Mutations in a minibinder designed against nuclear transport factor 2

The target is nuclear transport factor 2 from Schizosaccharomyces pombe.

Target sequence: MADYNALATQFTQFYYQTFDSDRSQLSSLYREESMLSFEGAQLQGTKAIVEKLVSLPFQRVQHRISTLDAQPTGTTGSVIVMVTGELLLDEEQMAQRYSQVFHLVNNNGNYYVLNDLFRLNYG

Starting binder sequence: NPEREALRREVLRIYEEIRRPLKRALRRVRAARRAAGPGTEIDRELEAIEYEIEMQLRDLQRVLIYLMAQI

Predicted structure:
């Protein structure tokens, strides 16, 4: 893709729409070699990653992107994405703030998450 | 794993035991703000208290998410 910012934005919006609707459906975006660090817990592989995300203690979730930065990671179309934003959970009035990094790998025009780093931020 | 699941349930129980009184306090502050009337000095002071309770609820939720991520 010639515009890595458009790719990153579109992928991230799709990822969060899927996450917020039914995060069990995220399995197609990860691979056996994919890794997730979630609040410091490291998981590898589609099953472990999705099981962790499904286990998180909230029923309702809404991601709101505040900032998004993207760069190509070489010449193969792969992209690193850094997101900062807000996470509205269940019925709570205050959002959590978060940062997340996606390393998106191009597989013949289809992208998947090879690396995923997520942290809730302190104020 | 039954041991891990039992720990998850205990963490959730602790979370709810802390959360419930904060939610009750929040409801009372909001009621007091309505009684004081919007824009009054008393309302503004109660708004600060409301904000602090909401911050505590957010912090509690963050700790819950962290713990559940480890389990």
């Amino acid at each position: 893709m010639a515009d890595y910012n458009a790719l990153a934005t579109q992928f991230t919006q799709f990822y969060y729409q899927t996450f917020d609707s039914d995060r069990s459906q995220l399995s197609s975006l990860y691979r056996e070699e994919s890794m997730l660090s979630f609040e410091g817990a490291q998981l590898q592989g589609t099953k472990a990653i999705v099981e962790k995300l499904v286990s998180l203690p909230f029923q309702r979730v809404q991601h709101r992107i505040s900032t998004l930065d993207a760069q190509p990671t070489g010449t193969t179309g792969s992209v690193i994405v850094m997101v900062t934003g807000e996470l509205l959970l269940d019925e709570e009035q205050m959002a959590q703030r978060y940062s997340q990094v996606f390393h998106l790998v191009n597989n013949n025009g289809n992208y998947y998450v090879l690396n995923d780093l997520f942290r809730l931020n302190y104020g | 794993n039954p041991e891990r699941e039992a720990l998850r349930r205990e963490v959730l129980r602790i979370y709810e035991e802390i959360r419930r009184p904060l939610k009750r306090a929040l409801r009372r502050v909001r009621a007091a703000r309505r009684a004081a009337g919007p824009g009054t000095e008393i309302d503004r002071e109660l708004e600060a208290i409301e904000y602090e309770i909401e911050m505590q609820l957010r912090d509690l939720q963050r700790v819950l998410i962290y713990l559940m991520a480890q389990i």

All structures and binding outcomes described here are computational predictions, not measurements.

Trial 1 introduces Q61L, I65F and Y66N into the binder's second helix. Gln61 contacts target Leu89 and hydrogen-bonds to Gln96, Ile65 rests against target Phe38, Pro57 and Leu120, and Tyr66 grazes target Glu39. The variant ranks far worse, and the starting design remains the parent sequence. No reliable complex is predicted; phenylalanine may overcrowd the hydrophobic patch, although any of the mutations could be responsible.

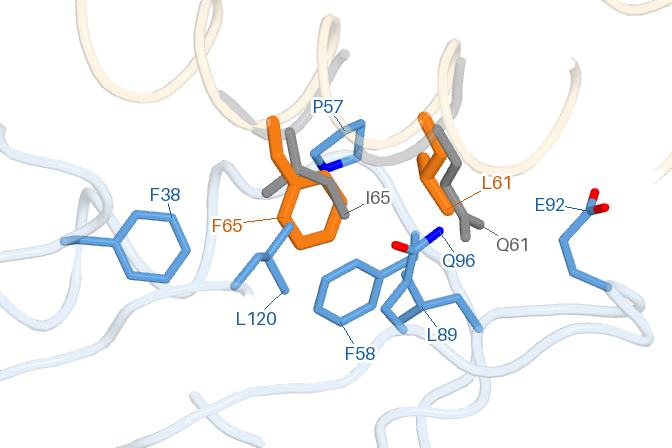
I65F and Q61L near target Phe38, Pro57, Leu89 and Leu120, with old side chains gray, new ones orange and target residues blue. These views use one predicted model apiece and draw its polar contacts as dashes; some don't hold up in repeat predictions, and the text doesn't count them.

Trial 2 combines K23I, Y51F and M68H. First-helix Lys23 forms a salt bridge with target Glu92, while second-helix Tyr51 and Met68 touch target Met94 and Pro57, respectively. The ranking is essentially unchanged, and the parent sequence stays. His68 hydrogen-bonds to the target's Ser55 backbone and contacts Leu56 and Pro57, perhaps offsetting salt bridges lost from binder positions 19 and 23.

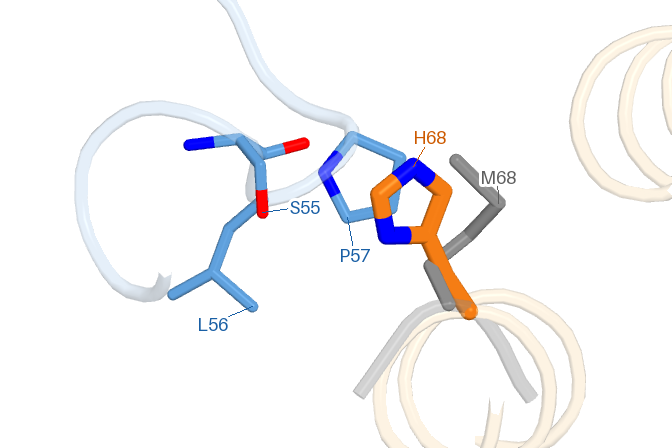
M68H beside target Ser55, Leu56 and Pro57.

Trial 3 makes K23R, T40S and E54L. Binder Lys23 pairs with target Glu92, loop residue Thr40 has no stable contact, and second-helix Glu54 lies against target Met94. Expected to be a stronger binder, this variant becomes the parent sequence. Arg23 keeps the salt bridge, and Leu54 plausibly suits the nonpolar methionine better than glutamate does, though its effect is not isolated.

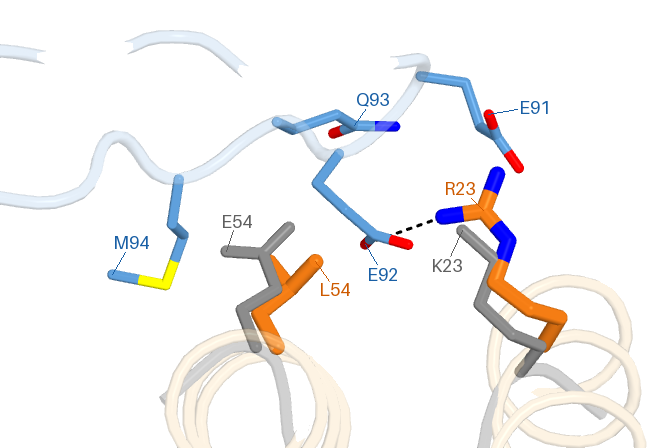
K23R and E54L near target Glu92 and Met94.

Trial 4 tests R8T, R62Q and A69M. Binder Arg8 hydrogen-bonds to target Ser55 near the like-charged Lys52, Arg62 contacts target Gln96, Leu120 and Tyr122, and Ala69 meets target Phe38 and Lys52. The design ranks worse and is dropped. Thr8 loses contact, Gln62 keeps its partners, and Met69 touches more of the target. Its bulk may shift the helix, since binder Leu64 leaves target Pro57.

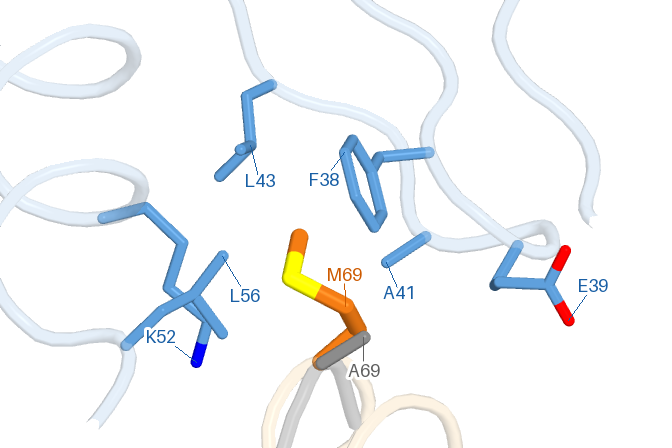
A69M among target Phe38, Glu39, Ala41, Lys52 and Leu56.

Trial 5 pairs E17A, at a noncontacting first-helix position, with Q61M, where glutamine touches target Glu92 and hydrogen-bonds to Gln96 and the Leu89 backbone. It ranks slightly better and is carried forward. Met61 gives up those bonds but stays against target Leu89, and binder Ile65 reaches target Phe58. Hydrophobic packing may compensate for the lost polar contacts.

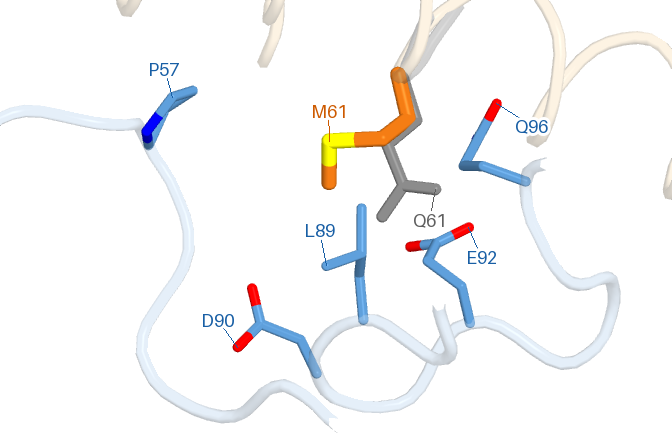
Q61M near target Leu89, Glu92 and Gln96.

Trial 6 applies Y51S and L57H to second-helix residues that brush target Met94 and Glu92, respectively. A weaker binder is expected, so neither is kept. His57 hydrogen-bonds to Glu92, but binder Arg19 loses its salt bridge there and Leu54 leaves target Gln93, possibly an unfavorable exchange.

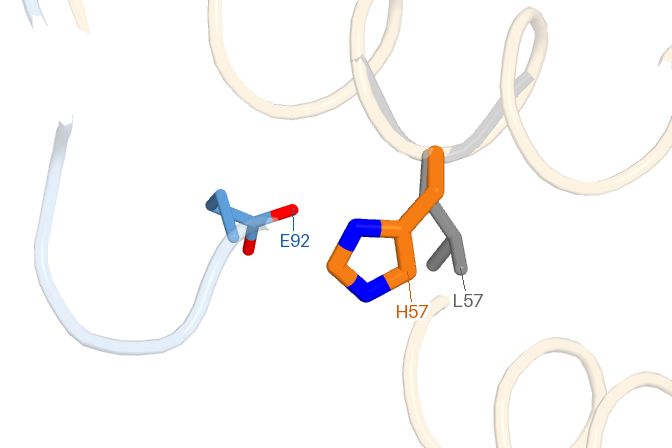
L57H beside target Glu92.

Trial 7 introduces L26Q and R62M. First-helix Leu26 grazes target Gln93, and second-helix Arg62 lies on target Leu120 and Tyr122. The variant ranks about level with the parent sequence, which is retained. Gln26 hydrogen-bonds to Gln93, and Met62 preserves the packing, suggesting that arginine serves here partly through its aliphatic stem.

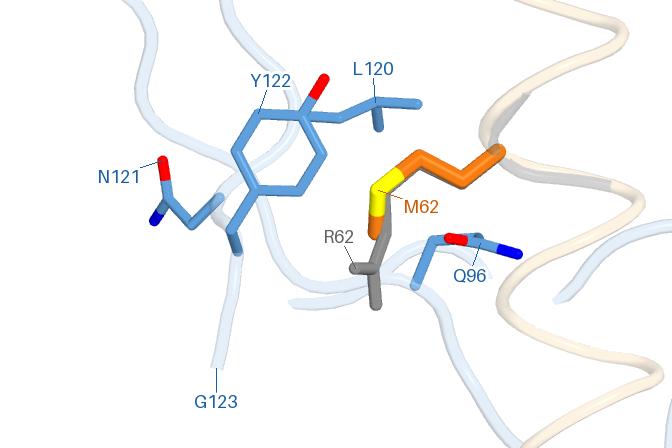
R62M near target Leu120 and Tyr122.

Trial 8 combines N1S, Y66W and M68F. Binder Asn1 has no lasting contact, Tyr66 rests on target Glu39, and Met68 on target Pro57. The result ranks slightly better and becomes the parent sequence. Trp66 and Phe68 keep those partners, and the Phe68 backbone hydrogen-bonds to target Lys52. Aromatic rings often stack well on proline, which may explain the gain.

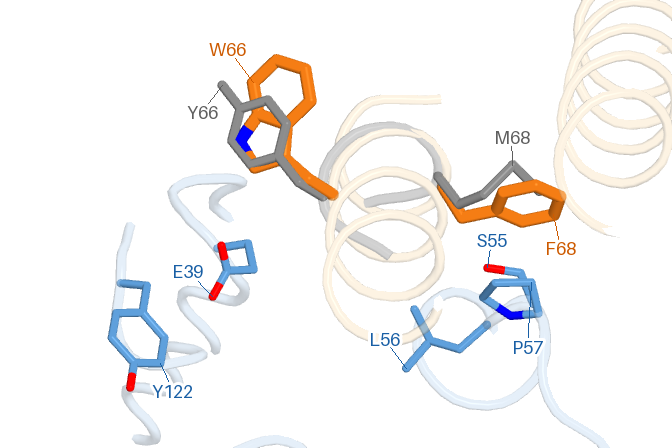
M68F and Y66W near target Pro57 and Glu39.

Trial 9 makes L12R, R62V and Q70R. Binder Leu12 skims target Pro57, Arg62 contacts target Leu120 and Tyr122, and Gln70 hydrogen-bonds to the target's Glu39 backbone. Ranking slightly worse, the variant is set aside. Those partners remain, and Arg12 bonds to the Pro57 backbone. The cost may lie elsewhere, as binder Leu54 leaves target Met94 and Trp66 leaves target Glu39.

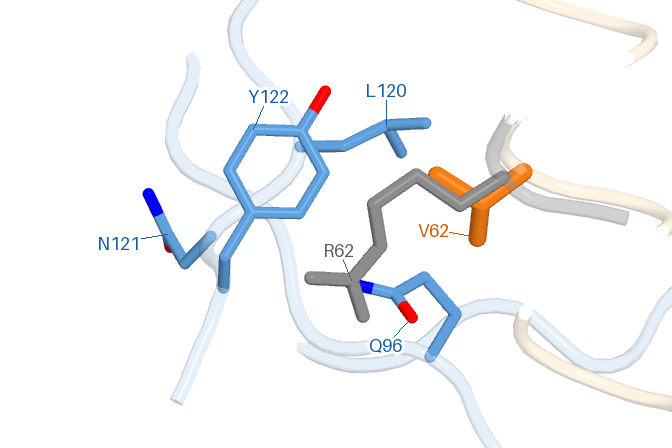
R62V near target Gln96, Leu120 and Tyr122.

Trial 10 tests L54S and R58Q. Both original residues lie against target Met94; Leu54 also touches target Gln93, and the Arg58 backbone bonds to target Gln96. The variant is expected to be a weaker binder and is discarded. Ser54 and Gln58 add hydrogen bonds to target Gln93 and the Ala95 backbone, which perhaps cannot make up for less nonpolar surface around Met94.

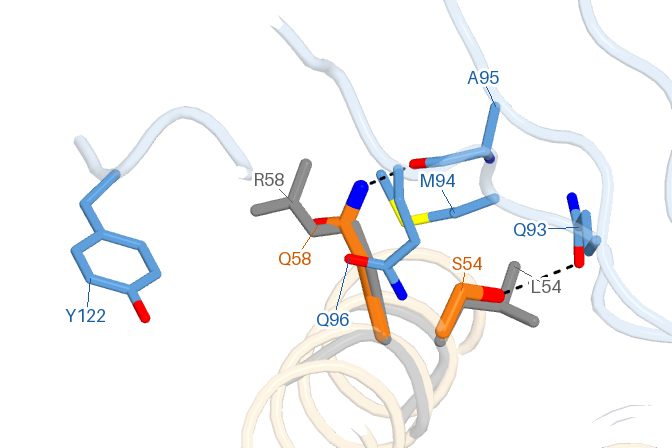
R58Q and L54S near target Gln93, Met94, Ala95 and Gln96.

Trial 11 restores starting residues through M61Q and F68M, where binder Met61 contacts target Leu89 and Phe68 covers target Pro57. It ranks worse, leaving the parent sequence in place. Gln61 regains its bond to target Gln96 and Met68 still touches Pro57, but binder Ile65 loses that proline, suggesting looser packing there.

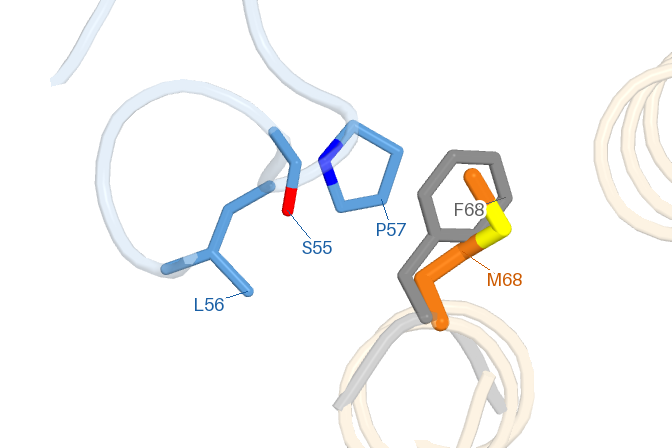
F68M beside target Ser55, Leu56 and Pro57.

Trial 12 introduces W66Y, F68M and I71L. Binder Trp66 lies on target Glu39, Phe68 on target Pro57, and terminal Ile71 grazes target Lys52. A slightly weaker binder is expected, and the mutations are not retained. Tyr66 only skims Glu39, and Met68 lacks the backbone bond to Lys52, so the smaller side chains may fit less closely.

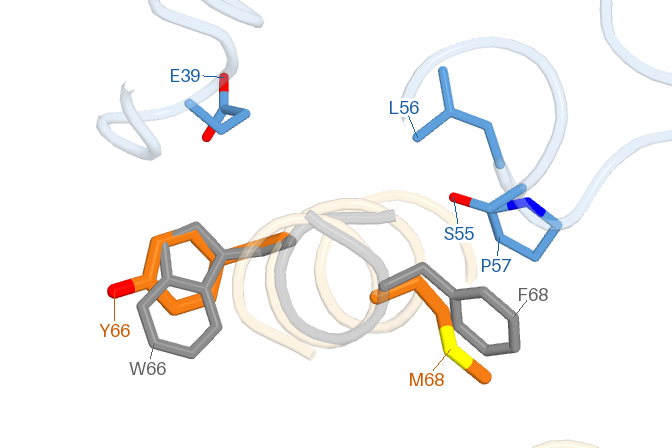
F68M and W66Y near target Pro57 and Glu39.

Trial 13 combines R19N, L64F and F68E. Binder Arg19 forms a salt bridge with target Glu92, while Leu64 and Phe68 share target Pro57. The design ranks far worse and is rejected. Its placement is too uncertain to read contacts from, but charge and extra bulk beside the proline, or removal of the arginine, are plausible causes.

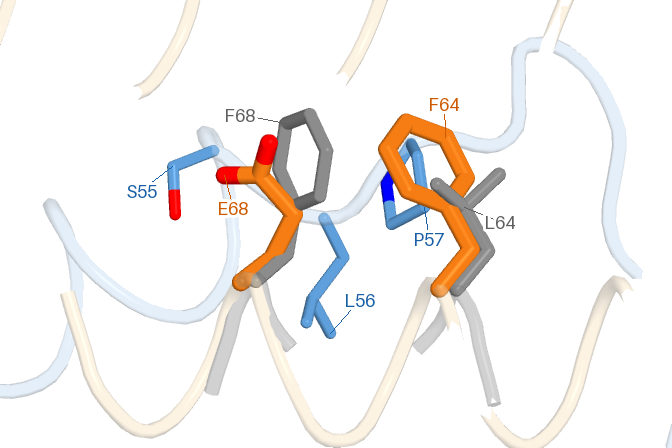
F68E and L64F beside target Ser55, Leu56 and Pro57.

Trial 14 makes M55V, M61R and W66Y, at positions touching target Met94, Leu89 and Glu39, respectively. The ranking hardly moves, and the parent sequence stands. Each position keeps its partner. Arg61 adds salt bridges to target Asp90 and Glu92 while binder Arg19 loses its own to Glu92, so gains and losses may cancel.

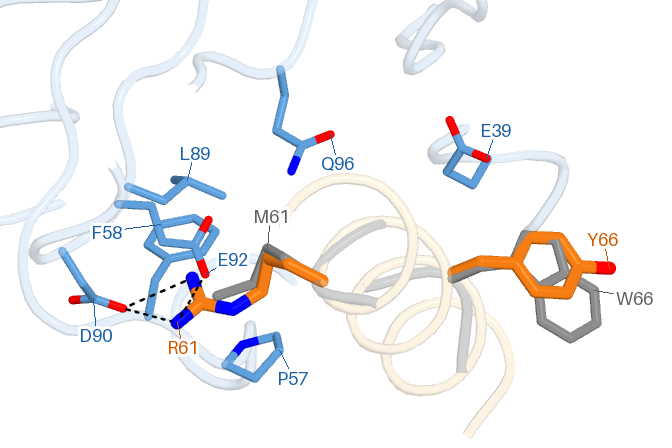
M61R and W66Y near target Glu39, Leu89, Asp90 and Glu92.

Trial 15 applies M61Q and W66Y to the residues resting on target Leu89 and Glu39. Predicted binding is about the same, and neither is adopted. Both contacts persist, and Gln61 hydrogen-bonds to target Gln96. This tolerance points to F68M as the likelier cost in trials 11 and 12.

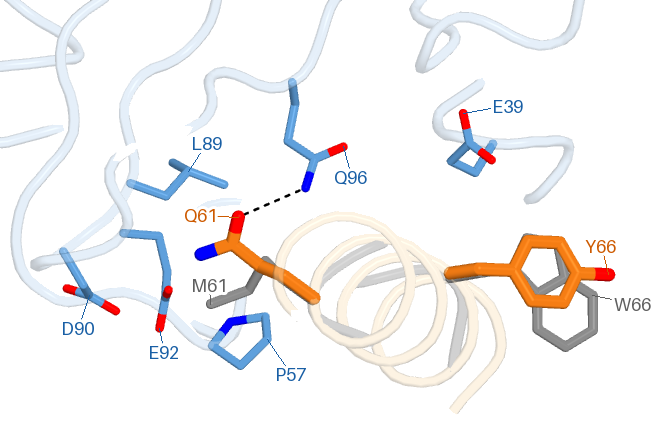
M61Q and W66Y near target Glu39, Leu89 and Gln96.

Trial 16 pairs S40T, at a noncontacting loop position, with F68M, which replaces the ring on target Pro57. The variant ranks worse and is dropped. Met68 keeps the same partners and Thr40 gains none, so the contacts do not explain the decline, though it fits a preference for phenylalanine at binder position 68.

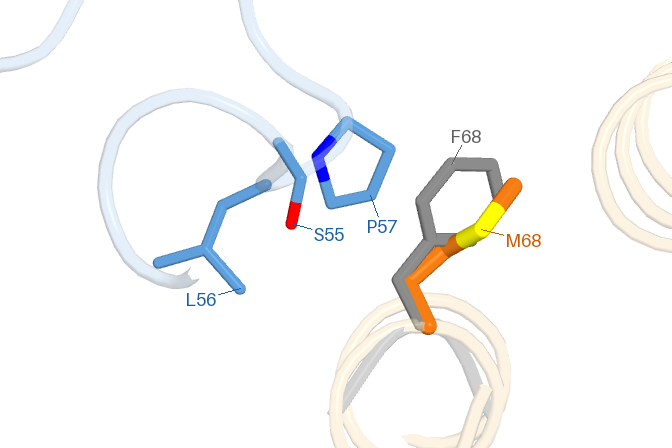
F68M with target Ser55, Leu56 and Pro57.

Trial 17 introduces R27D, E52D and M55V. First-helix Arg27 and second-helix Glu52 have no stable target contact, whereas Met55 touches target Met94. This design is expected to be a stronger binder and becomes the parent sequence. Val55 stays on Met94 and neither aspartate engages the target, leaving the gain unexplained by contacts.

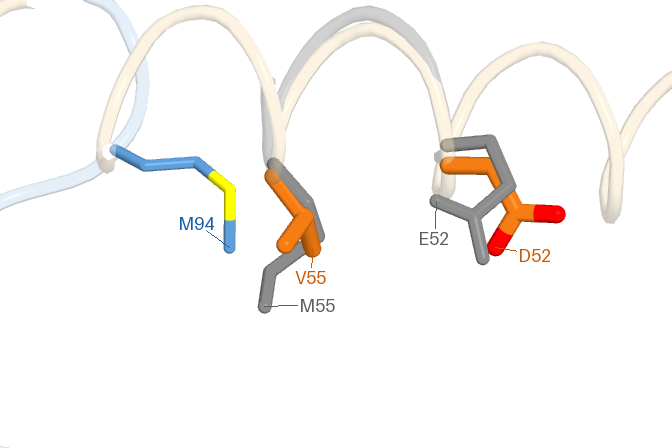
M55V and E52D with target Met94.

Trial 18 repeats M61R and W66Y in the new parent sequence, where Met61 contacts target Leu89 and Trp66 target Glu39. The pair ranks worse and is not kept. Arg61 again bridges to target Asp90 and Glu92, but binder Arg19 loses Glu92, Leu54 leaves target Gln93 and Met94, and Tyr66 merely grazes Glu39. The lost packing may explain the difference from trial 14.

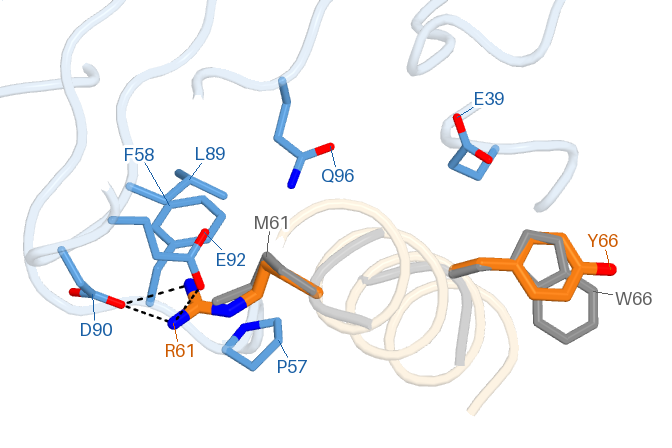
M61R and W66Y with target Glu39, Leu89, Asp90 and Glu92.

Trial 19 tests L57H, R62F and F68L. Binder Leu57 brushes target Glu92, Arg62 lies on target Leu120 and Tyr122 and bonds to the Asn121 backbone, and Phe68 contacts target Lys52, Leu56 and Pro57. A far weaker binder is expected, and the parent sequence is retained. Phe62 loses the Asn121 bond, Leu68 keeps only Pro57, and His57 bonds to Glu92 as binder Arg19 releases it. Each change may contribute.

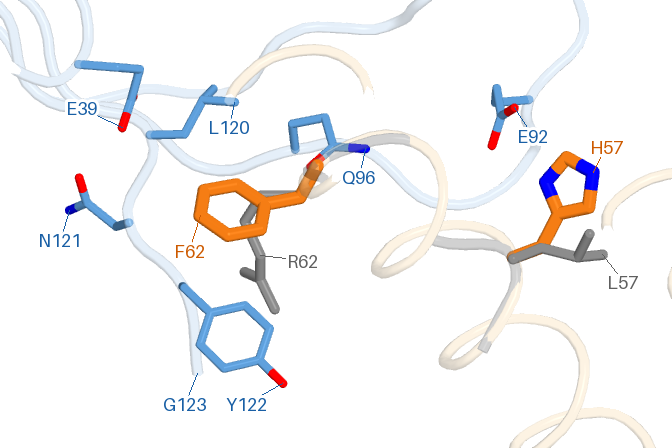
R62F and L57H near target Glu92, Leu120, Asn121 and Tyr122.

The best design overall comes from trial 17. It ranks far better than the start, has a confidently predicted interface, and carries N1S, E17A, K23R, R27D, T40S, E52D, E54L, M55V, Q61M, Y66W and M68F.

Final binder sequence: SPEREALRREVLRIYEAIRRPLRRALDRVRAARRAAGPGSEIDRELEAIEYDILVQLRDLMRVLIWLFAQI

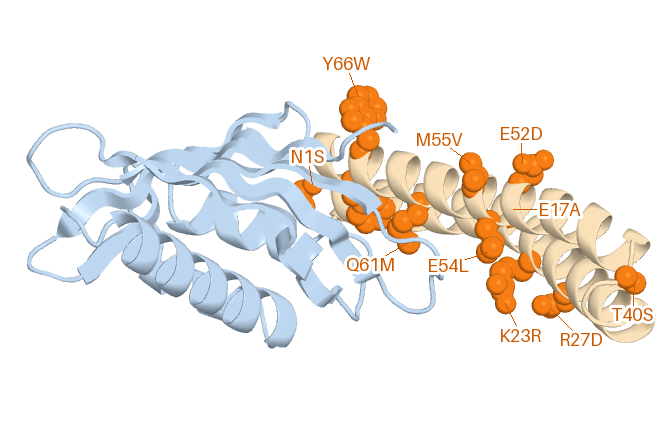
The final complex, with the target pale blue, the binder pale orange and side chains that differ from the start as orange spheres.

The predictions favor a binder whose second helix covers the target's nonpolar patches. Around target Phe38, Pro57 and Leu120, they favor aliphatic Leu64 and Ile65, a small Ala69 and, most consistently, aromatic Phe68. Around target Met94, they favor hydrophobic Leu54 and Val55 alongside the long Arg58. Binder position 62 suits a long, flexible arginine or methionine over target Leu120 and Tyr122. Position 61 accepts methionine or glutamine against target Leu89, and position 66 tryptophan or tyrosine against target Glu39. From the first helix, Arg19 supplies a salt bridge to target Glu92.

Because mutations were tested in groups, these preferences are inferences. The predictions argue against extra bulk at binder positions 64, 65 and 69, against trading Phe68 for an acidic or aliphatic residue, and against histidine at 57. They also disfavor gaining hydrogen bonds or salt bridges at the expense of packing on target Met94.